Student: The target is glutaredoxin from Finegoldia: MFEINVYTTNDDPLYDKTIKCIKDVLGEEDFNTYVRVLNIAKNEVSKEFLLENKINCVPVVRCNNYLVVGYDPEKIEKYINKGFDEYMQSKK

The starting binder is: SDDDDETISENGFIIAGNPDSMPIAQLNFLLSVGKSNEKDLKKYLKVFGPEKTLELIDVLMKEVKKMDDKDLAKKLLKQLKETRKQVKKIKKEQ

Structure prediction before any mutation:
Amino acid sequence: MFEINVYTTNDDPLYDKTIKCIKDVLGEEDFNTYVRVLNIAKNEVSKEFLLENKINCVPVVRCNNYLVVGYDPEKIEKYINKGFDEYMQSKK
Amino acid sequence: SDDDDETISENGFIIAGNPDSMPIAQLNFLLSVGKSNEKDLKKYLKVFGPEKTLELIDVLMKEVKKMDDKDLAKKLLKQLKETRKQVKKIKKEQ
Repeated sequence: MFEINVYTTNDDPLYDKTIKCIKDVLGEEDFNTYVRVLNIAKNEVSKEFLLENKINCVPVVRCNNYLVVGYDPEKIEKYINKGFDEYMQSKK
Repeated sequence: SDDDDETISENGFIIAGNPDSMPIAQLNFLLSVGKSNEKDLKKYLKVFGPEKTLELIDVLMKEVKKMDDKDLAKKLLKQLKETRKQVKKIKKEQ
């Protein structure tokens, strides 16, 4: 199952603009279909995932094997598009 | 070019961006684990080390003092000082 994850925490000041960036890339319908928000303060598995990859920051946008650390709208767009293209090719 | 910004984790993830250049993003994570419980902070310190974390806290305290929102800055400084105390305690016990 294809899924895009947004790792965040309580009161993350970068969260709203990260979400807006992803919606601008995907459109509202694909955002609602594929994006799952994971709060590391409430989700131990998500916290452990970041630590296992030696990441000590939020937000993080995951698409396939790509992790975009911090708010970086150009890289968020690049790797969501790249991961979505890979998903579409894998269905064929 | 754009691919030069990537690193690869031991688990095979392609990591774009540099967390060391994003103080606010590191602040968010550190305070999340420091406010939670000692177990979470110990997990963080096992990965990043107490010495480097103390250095990061000092950098973050300087960044927080530059904030326009003085009430928020005061709150964040208090939380950073508490986390710093916890890191020193854990370091001493090891």

Tutor: All the structures and binding outcomes here are computed predictions, not assay measurements.

Student: Should I prioritize Asn28→Arg/Asp40→Lys/Leu56→His when choosing which binders to make?

Tutor: No, predicted binding falls sharply, so the starting design remains the current lead. Its Asn28 hydrogen-bonds to target Asp12 and the Val58 backbone, its Asp40 forms a salt bridge with target Lys47, and its Leu56 only grazes target Asn56. Arginine may crowd its site and lysine may repel Lys47, but the variant cannot be placed reliably on the target, so both ideas are guesses.

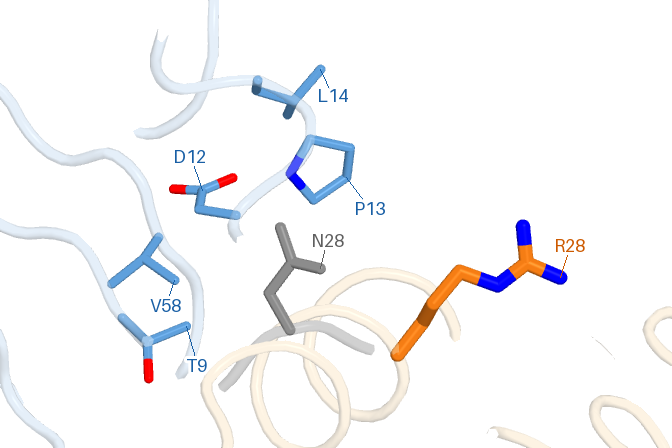
Asn28→Arg, overlaid on the earlier pose, with the old side chain gray, the new one orange and target Thr9, Asp12, Pro13, Leu14 and Val58 blue. Only one of the repeated predictions is pictured each time, with dashes for its possible hydrogen bonds; the text counts only contacts that most of the models share.

Student: How would Glu6→Gln/Phe13→Met/Phe29→Ile change the interaction with the target?

Tutor: It is predicted to weaken it greatly. Gln6 keeps the hydrogen bond to target Tyr79, and Met13 keeps the old ring's neighbours. Ile29, however, gives up target Leu50 and Leu51 while picking up Val58. Losing that hydrophobic contact is a plausible cause, though this step doesn't isolate it.

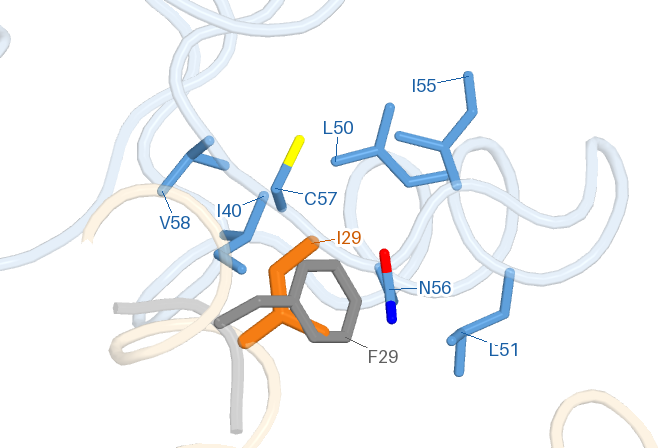
Phe29→Ile among target Ile40, Leu50, Leu51, Asn56, Cys57 and Val58.

Student: Tell me whether Phe13→Tyr binds better or worse than the current lead.

Tutor: Neither; predicted binding looks about equal. Either ring rests against target Phe49, Arg62, Asn65 and Leu67. The added hydroxyl bonds to Arg62, perhaps only repaying the cost of shedding water. The binder keeps Phe13.

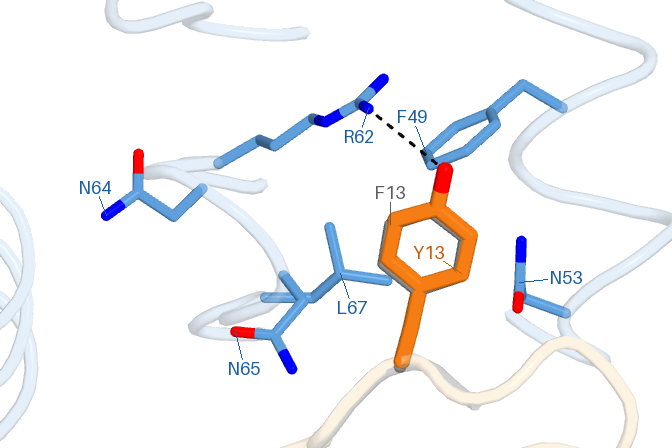
Phe13→Tyr beside target Phe49, Arg62, Asn65 and Leu67.

Student: Does Ser32→Asn deserve priority?

Tutor: No, modelled binding falls. Binder Ser32 hydrogen-bonds to target Thr9, whereas the longer asparagine leaves Thr9 for target Ile40, Ala41 and a hydrogen bond to Lys47. Binder Asp40 also stops resting against that lysine, so the new contacts may not make up for those they disturb.

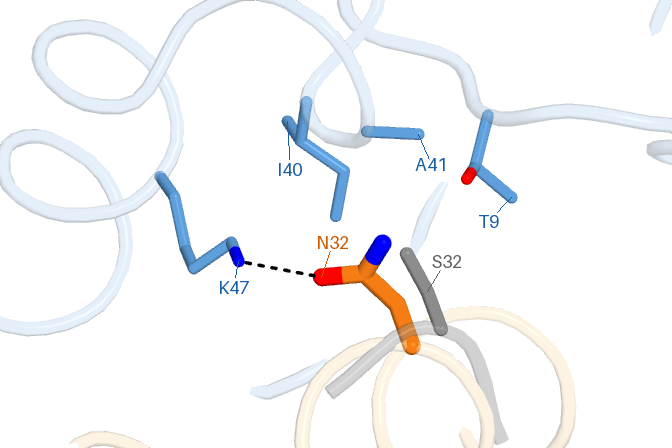
Ser32→Asn with target Thr9, Ile40, Ala41 and Lys47.

Student: What would Phe13→Tyr/Phe29→Ser do to the interaction?

Tutor: It would weaken it severely, by prediction. Tyr13 is neutral alone and makes the same contacts here, which points to Ser29. Serine hydrogen-bonds to the backbone of target Asn56 and Cys57 but abandons Ile40, Leu50 and Leu51. Polar bonds apparently cannot replace a large ring covering that greasy patch.

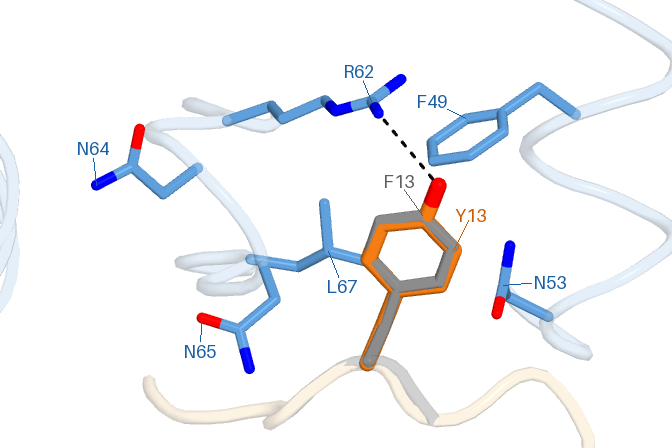
Phe13→Tyr near target Phe49, Arg62, Asn65 and Leu67.

Student: Is binding better or worse with Asp3→Pro/Ile24→Val?

Tutor: Worse, in the prediction. Pro3 has no charge to sustain the salt bridge with target Lys78. Val24 still touches target Leu14 and adds Pro13, while binder Asn28 loses its hold on target Val58. The missing charge pair may matter, but either substitution could be responsible.

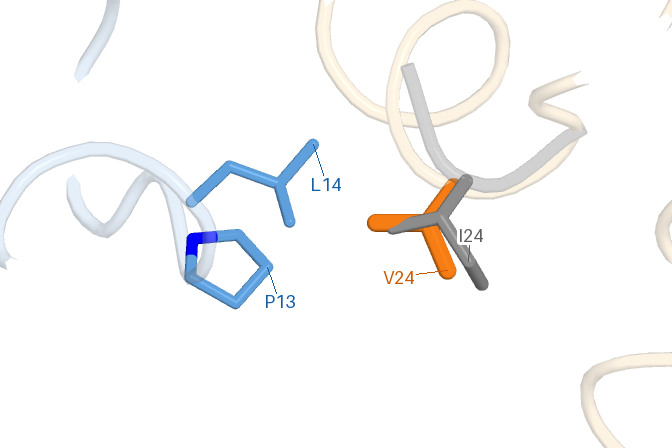
Ile24→Val against target Pro13 and Leu14.

Student: Should I put Ile15→Phe/Ser32→Asp/Asp40→Glu high on my list?

Tutor: No, expected binding drops steeply. On the binder's strand, Phe15 keeps target Leu67 but trades Val69 for Asn53, suggesting that the ring fits awkwardly. Asp32 leaves target Thr9 and takes over the salt bridge to Lys47. Glu40 is left near target Glu44 and Glu48, where like charges probably repel.

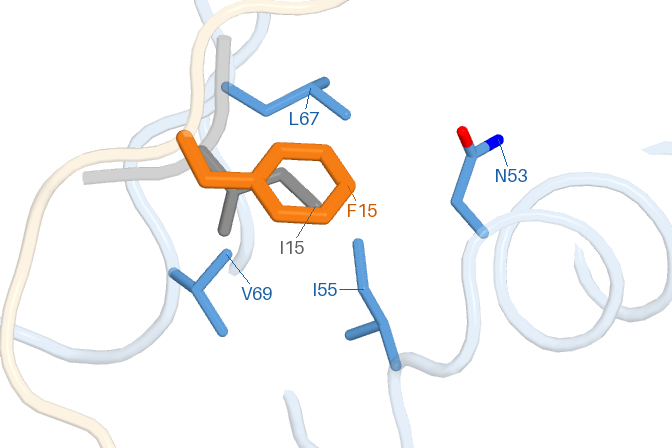
Ile15→Phe with target Asn53, Ile55, Leu67 and Val69.

Student: How would Asp3→Asn/Gln26→Ala/Asp40→Asn affect the interaction?

Tutor: The computed interaction is far weaker. Neutralizing the aspartates removes salt bridges to target Lys78 and Lys47, although Asn40 gains a hydrogen bond to target Glu44. Ala26 cannot make glutamine's hydrogen bond to target Asn56. These polar losses may add up.

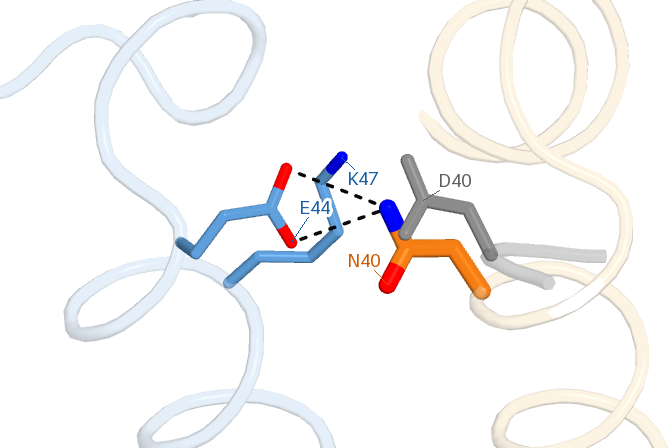
Asp40→Asn beside target Glu44 and Lys47.

Student: Tell me whether Asp3→Lys/Ala25→Ile leaves binding better or worse.

Tutor: Much worse, as modelled. Lys3 forfeits the bridge to target Lys78. Binder Ala25 sits against target Cys57, close enough for a backbone-to-backbone hydrogen bond with Val58. Ile25 reaches target Leu14 but loses that bond, possibly because its bulk holds the helix away.

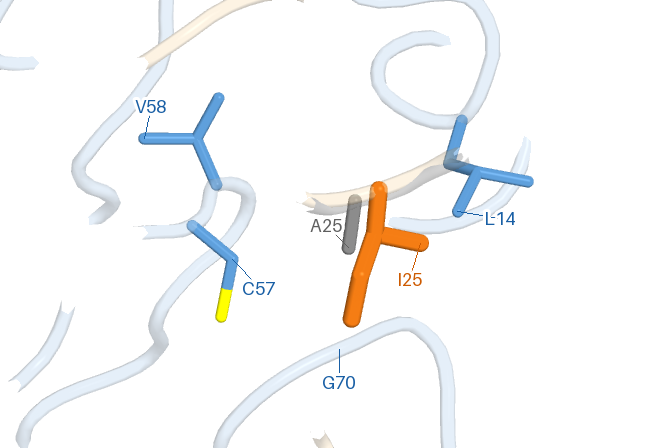
Ala25→Ile among target Leu14, Cys57, Val58 and Gly70.

Student: Is Ile15→Phe/Asp40→Ser worth prioritizing?

Tutor: No, predicted binding falls a long way. Phe15 again loses target Val69, this time lying against Ile55 and Leu67. Ser40 exchanges the salt bridge with target Lys47 for a hydrogen bond to Glu44. I can't separate their contributions.

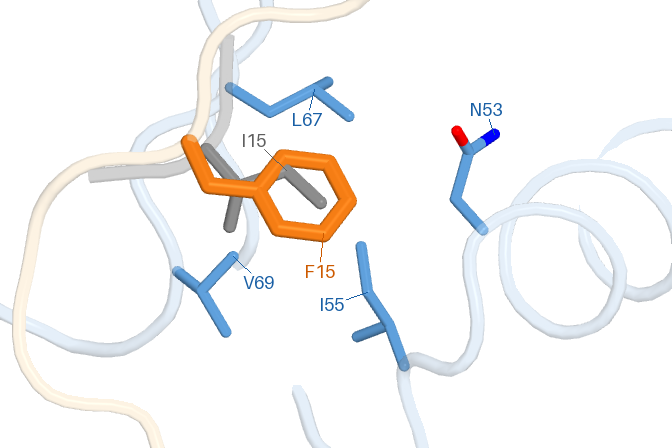
Ile15→Phe near target Asn53, Ile55, Leu67 and Val69.

Student: How would Ser9→Leu/Ser32→Asp change the interaction?

Tutor: It likely wouldn't, according to the prediction. Leu9 touches target Asn53 without serine's hydrogen bond, and Asp32 swaps target Thr9 for Ala41 and a salt bridge with Lys47. Neither serine's bond seems indispensable, though the new bridge may be compensating. The starting design is still the current lead.

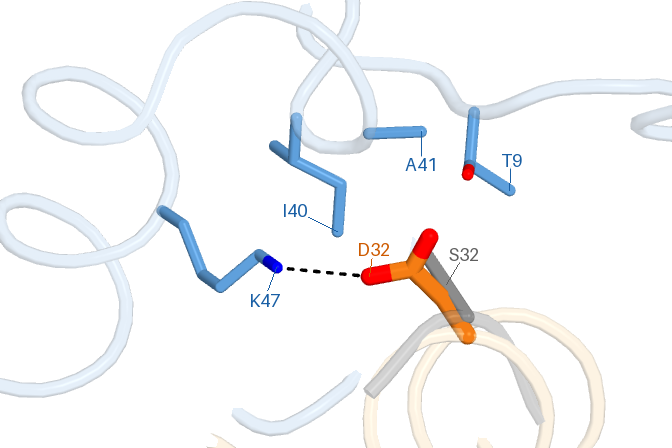
Ser32→Asp with target Thr9, Ile40, Ala41 and Lys47.

Student: Does Ala16→Ile bind better or worse than the current lead?

Tutor: Better, by prediction. Binder residue 16 keeps its backbone hydrogen bonds to target Leu67 and Val69 and its contact with Lys75 and Tyr79. Isoleucine also nestles against target Leu67 and Val68. Its branched, strand-friendly side chain probably fills space that alanine leaves empty. The gain comes even though binder Asp5 loses its bridge to target Lys75 and binder Asn28 releases target Val58. Ile16 is carried forward.

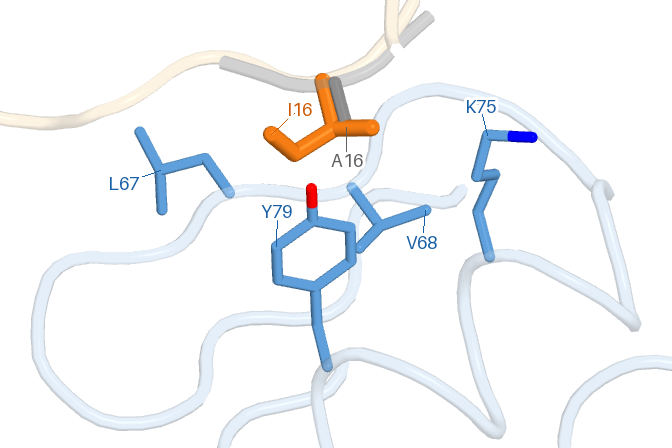
Ala16→Ile among target Leu67, Val68, Lys75 and Tyr79.

Student: Should I prioritize adding Gly17→Glu/Asn28→Thr?

Tutor: Yes, predicted binding rises. Glu17 lies against target Val69, which glycine hardly reaches. Thr28 gives up the hydrogen bond to target Asp12 but fits against Asp12, Pro13 and Val58. Binder Asn18 also meets target Asp72, and binder Ser21 bonds to the backbone of target Tyr71. A snugger fit across this region may explain the gain, without singling out either substitution. Both join the current lead.

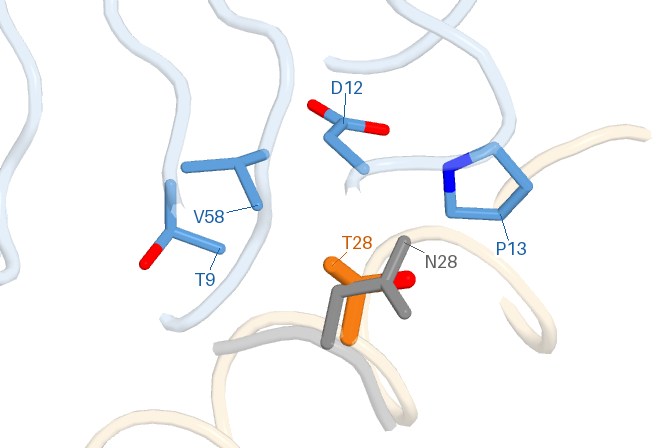
Asn28→Thr beside target Thr9, Asp12, Pro13 and Val58.

Student: How would Ser32→Val/Asp40→Ser alter the interaction?

Tutor: It is expected to weaken it greatly. Val32 touches target Ile40 and Ala41 but has no hydroxyl for Thr9, and Ser40 merely brushes target Glu44 and Lys47. Binder Ser36 gains a hydrogen bond to that lysine, apparently too little to replace the lost salt bridge and Thr9 bond.

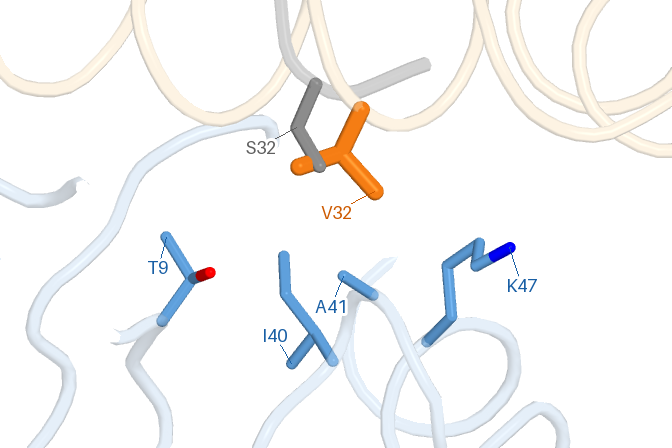
Ser32→Val with target Thr9, Ile40, Ala41 and Lys47.

Student: Tell me whether Phe13→Tyr/Ser21→Thr/Met67→Ile makes binding better or worse.

Tutor: Neither; modelled binding is about level, so none is kept. Tyr13 again adds a hydrogen bond to target Arg62, and Thr21 preserves serine's contacts with target Tyr71. Binder residue 67 has no lasting contact with the target in either form.

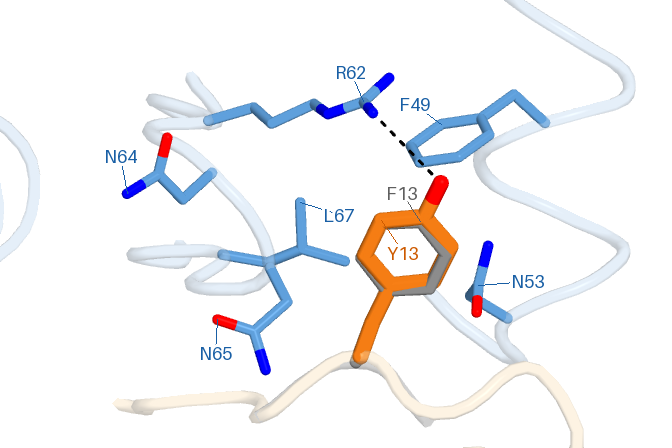
Phe13→Tyr against target Phe49, Arg62, Asn65 and Leu67.

Student: Would you prioritize Ser9→Asn/Ile15→Val/Ser21→Thr?

Tutor: Yes, computed binding rises, and all three are kept. Their own contacts don't explain why: Asn9 retains the hydrogen bond to target Asn53, Val15 keeps target Ile55 but loses Leu67, and Thr21 touches target Tyr71 without bonding to its backbone. The benefit may lie elsewhere, as binder Glu6 gains a salt bridge to target Lys82 and binder Asn11 hydrogen-bonds to target Asn53 and the Glu52 backbone.

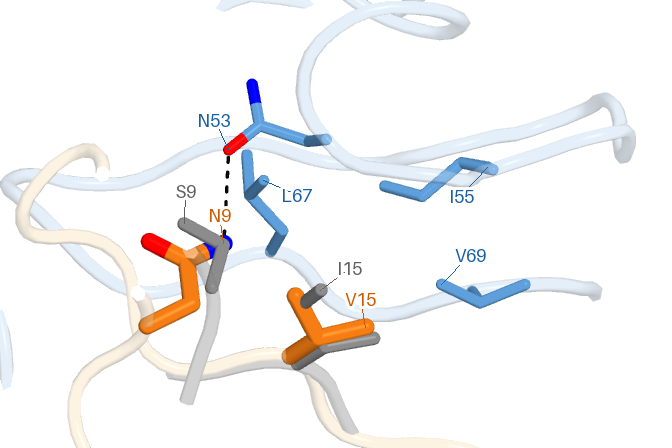
Ile15→Val and Ser9→Asn with target Asn53, Ile55, Leu67 and Val69.

Student: Which design is best overall?

Tutor: The one carrying Ser9→Asn/Ile15→Val/Ala16→Ile/Gly17→Glu/Ser21→Thr/Asn28→Thr, which is predicted to bind far better than the start, with a confidently modelled interface. Its sequence is: SDDDDETINENGFIVIENPDTMPIAQLTFLLSVGKSNEKDLKKYLKVFGPEKTLELIDVLMKEVKKMDDKDLAKKLLKQLKETRKQVKKIKKEQ

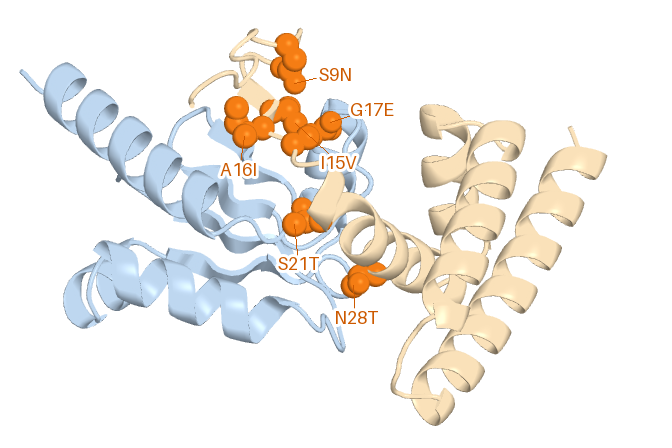
The final complex, with the target pale blue, the binder pale orange and side chains that differ from the start as orange spheres.

Student: So what does this target want from a binder?

Tutor: The predictions favor a strand at binder positions 14 to 16 that pairs with the backbone of target Asn65, Leu67 and Val69. Isoleucine at 16 is the only substitution that helps in isolation. Valine or isoleucine seems to suit 15 better than phenylalanine, while either phenylalanine or tyrosine serves at 13.

On the binder's first helix, they favor a large hydrophobic ring at 29 to cover target Ile40, Leu50 and Leu51, and probably a small residue at 25, close to the target's backbone. Thr28 helps as a pair with Glu17 in the preceding loop, and Asn9, Val15 and Thr21 help as a group. Serine is preferred to asparagine at 32.

Around that core, they favor acidic binder residues facing the target's lysines: Asp4 and Glu6 toward Lys75, Lys78 and Lys82, and Asp40 toward Lys47. They argue against shrinking binder Phe29, enlarging Ala25 or replacing Asp3 or Asp40, although each of those warnings comes from steps with several substitutions.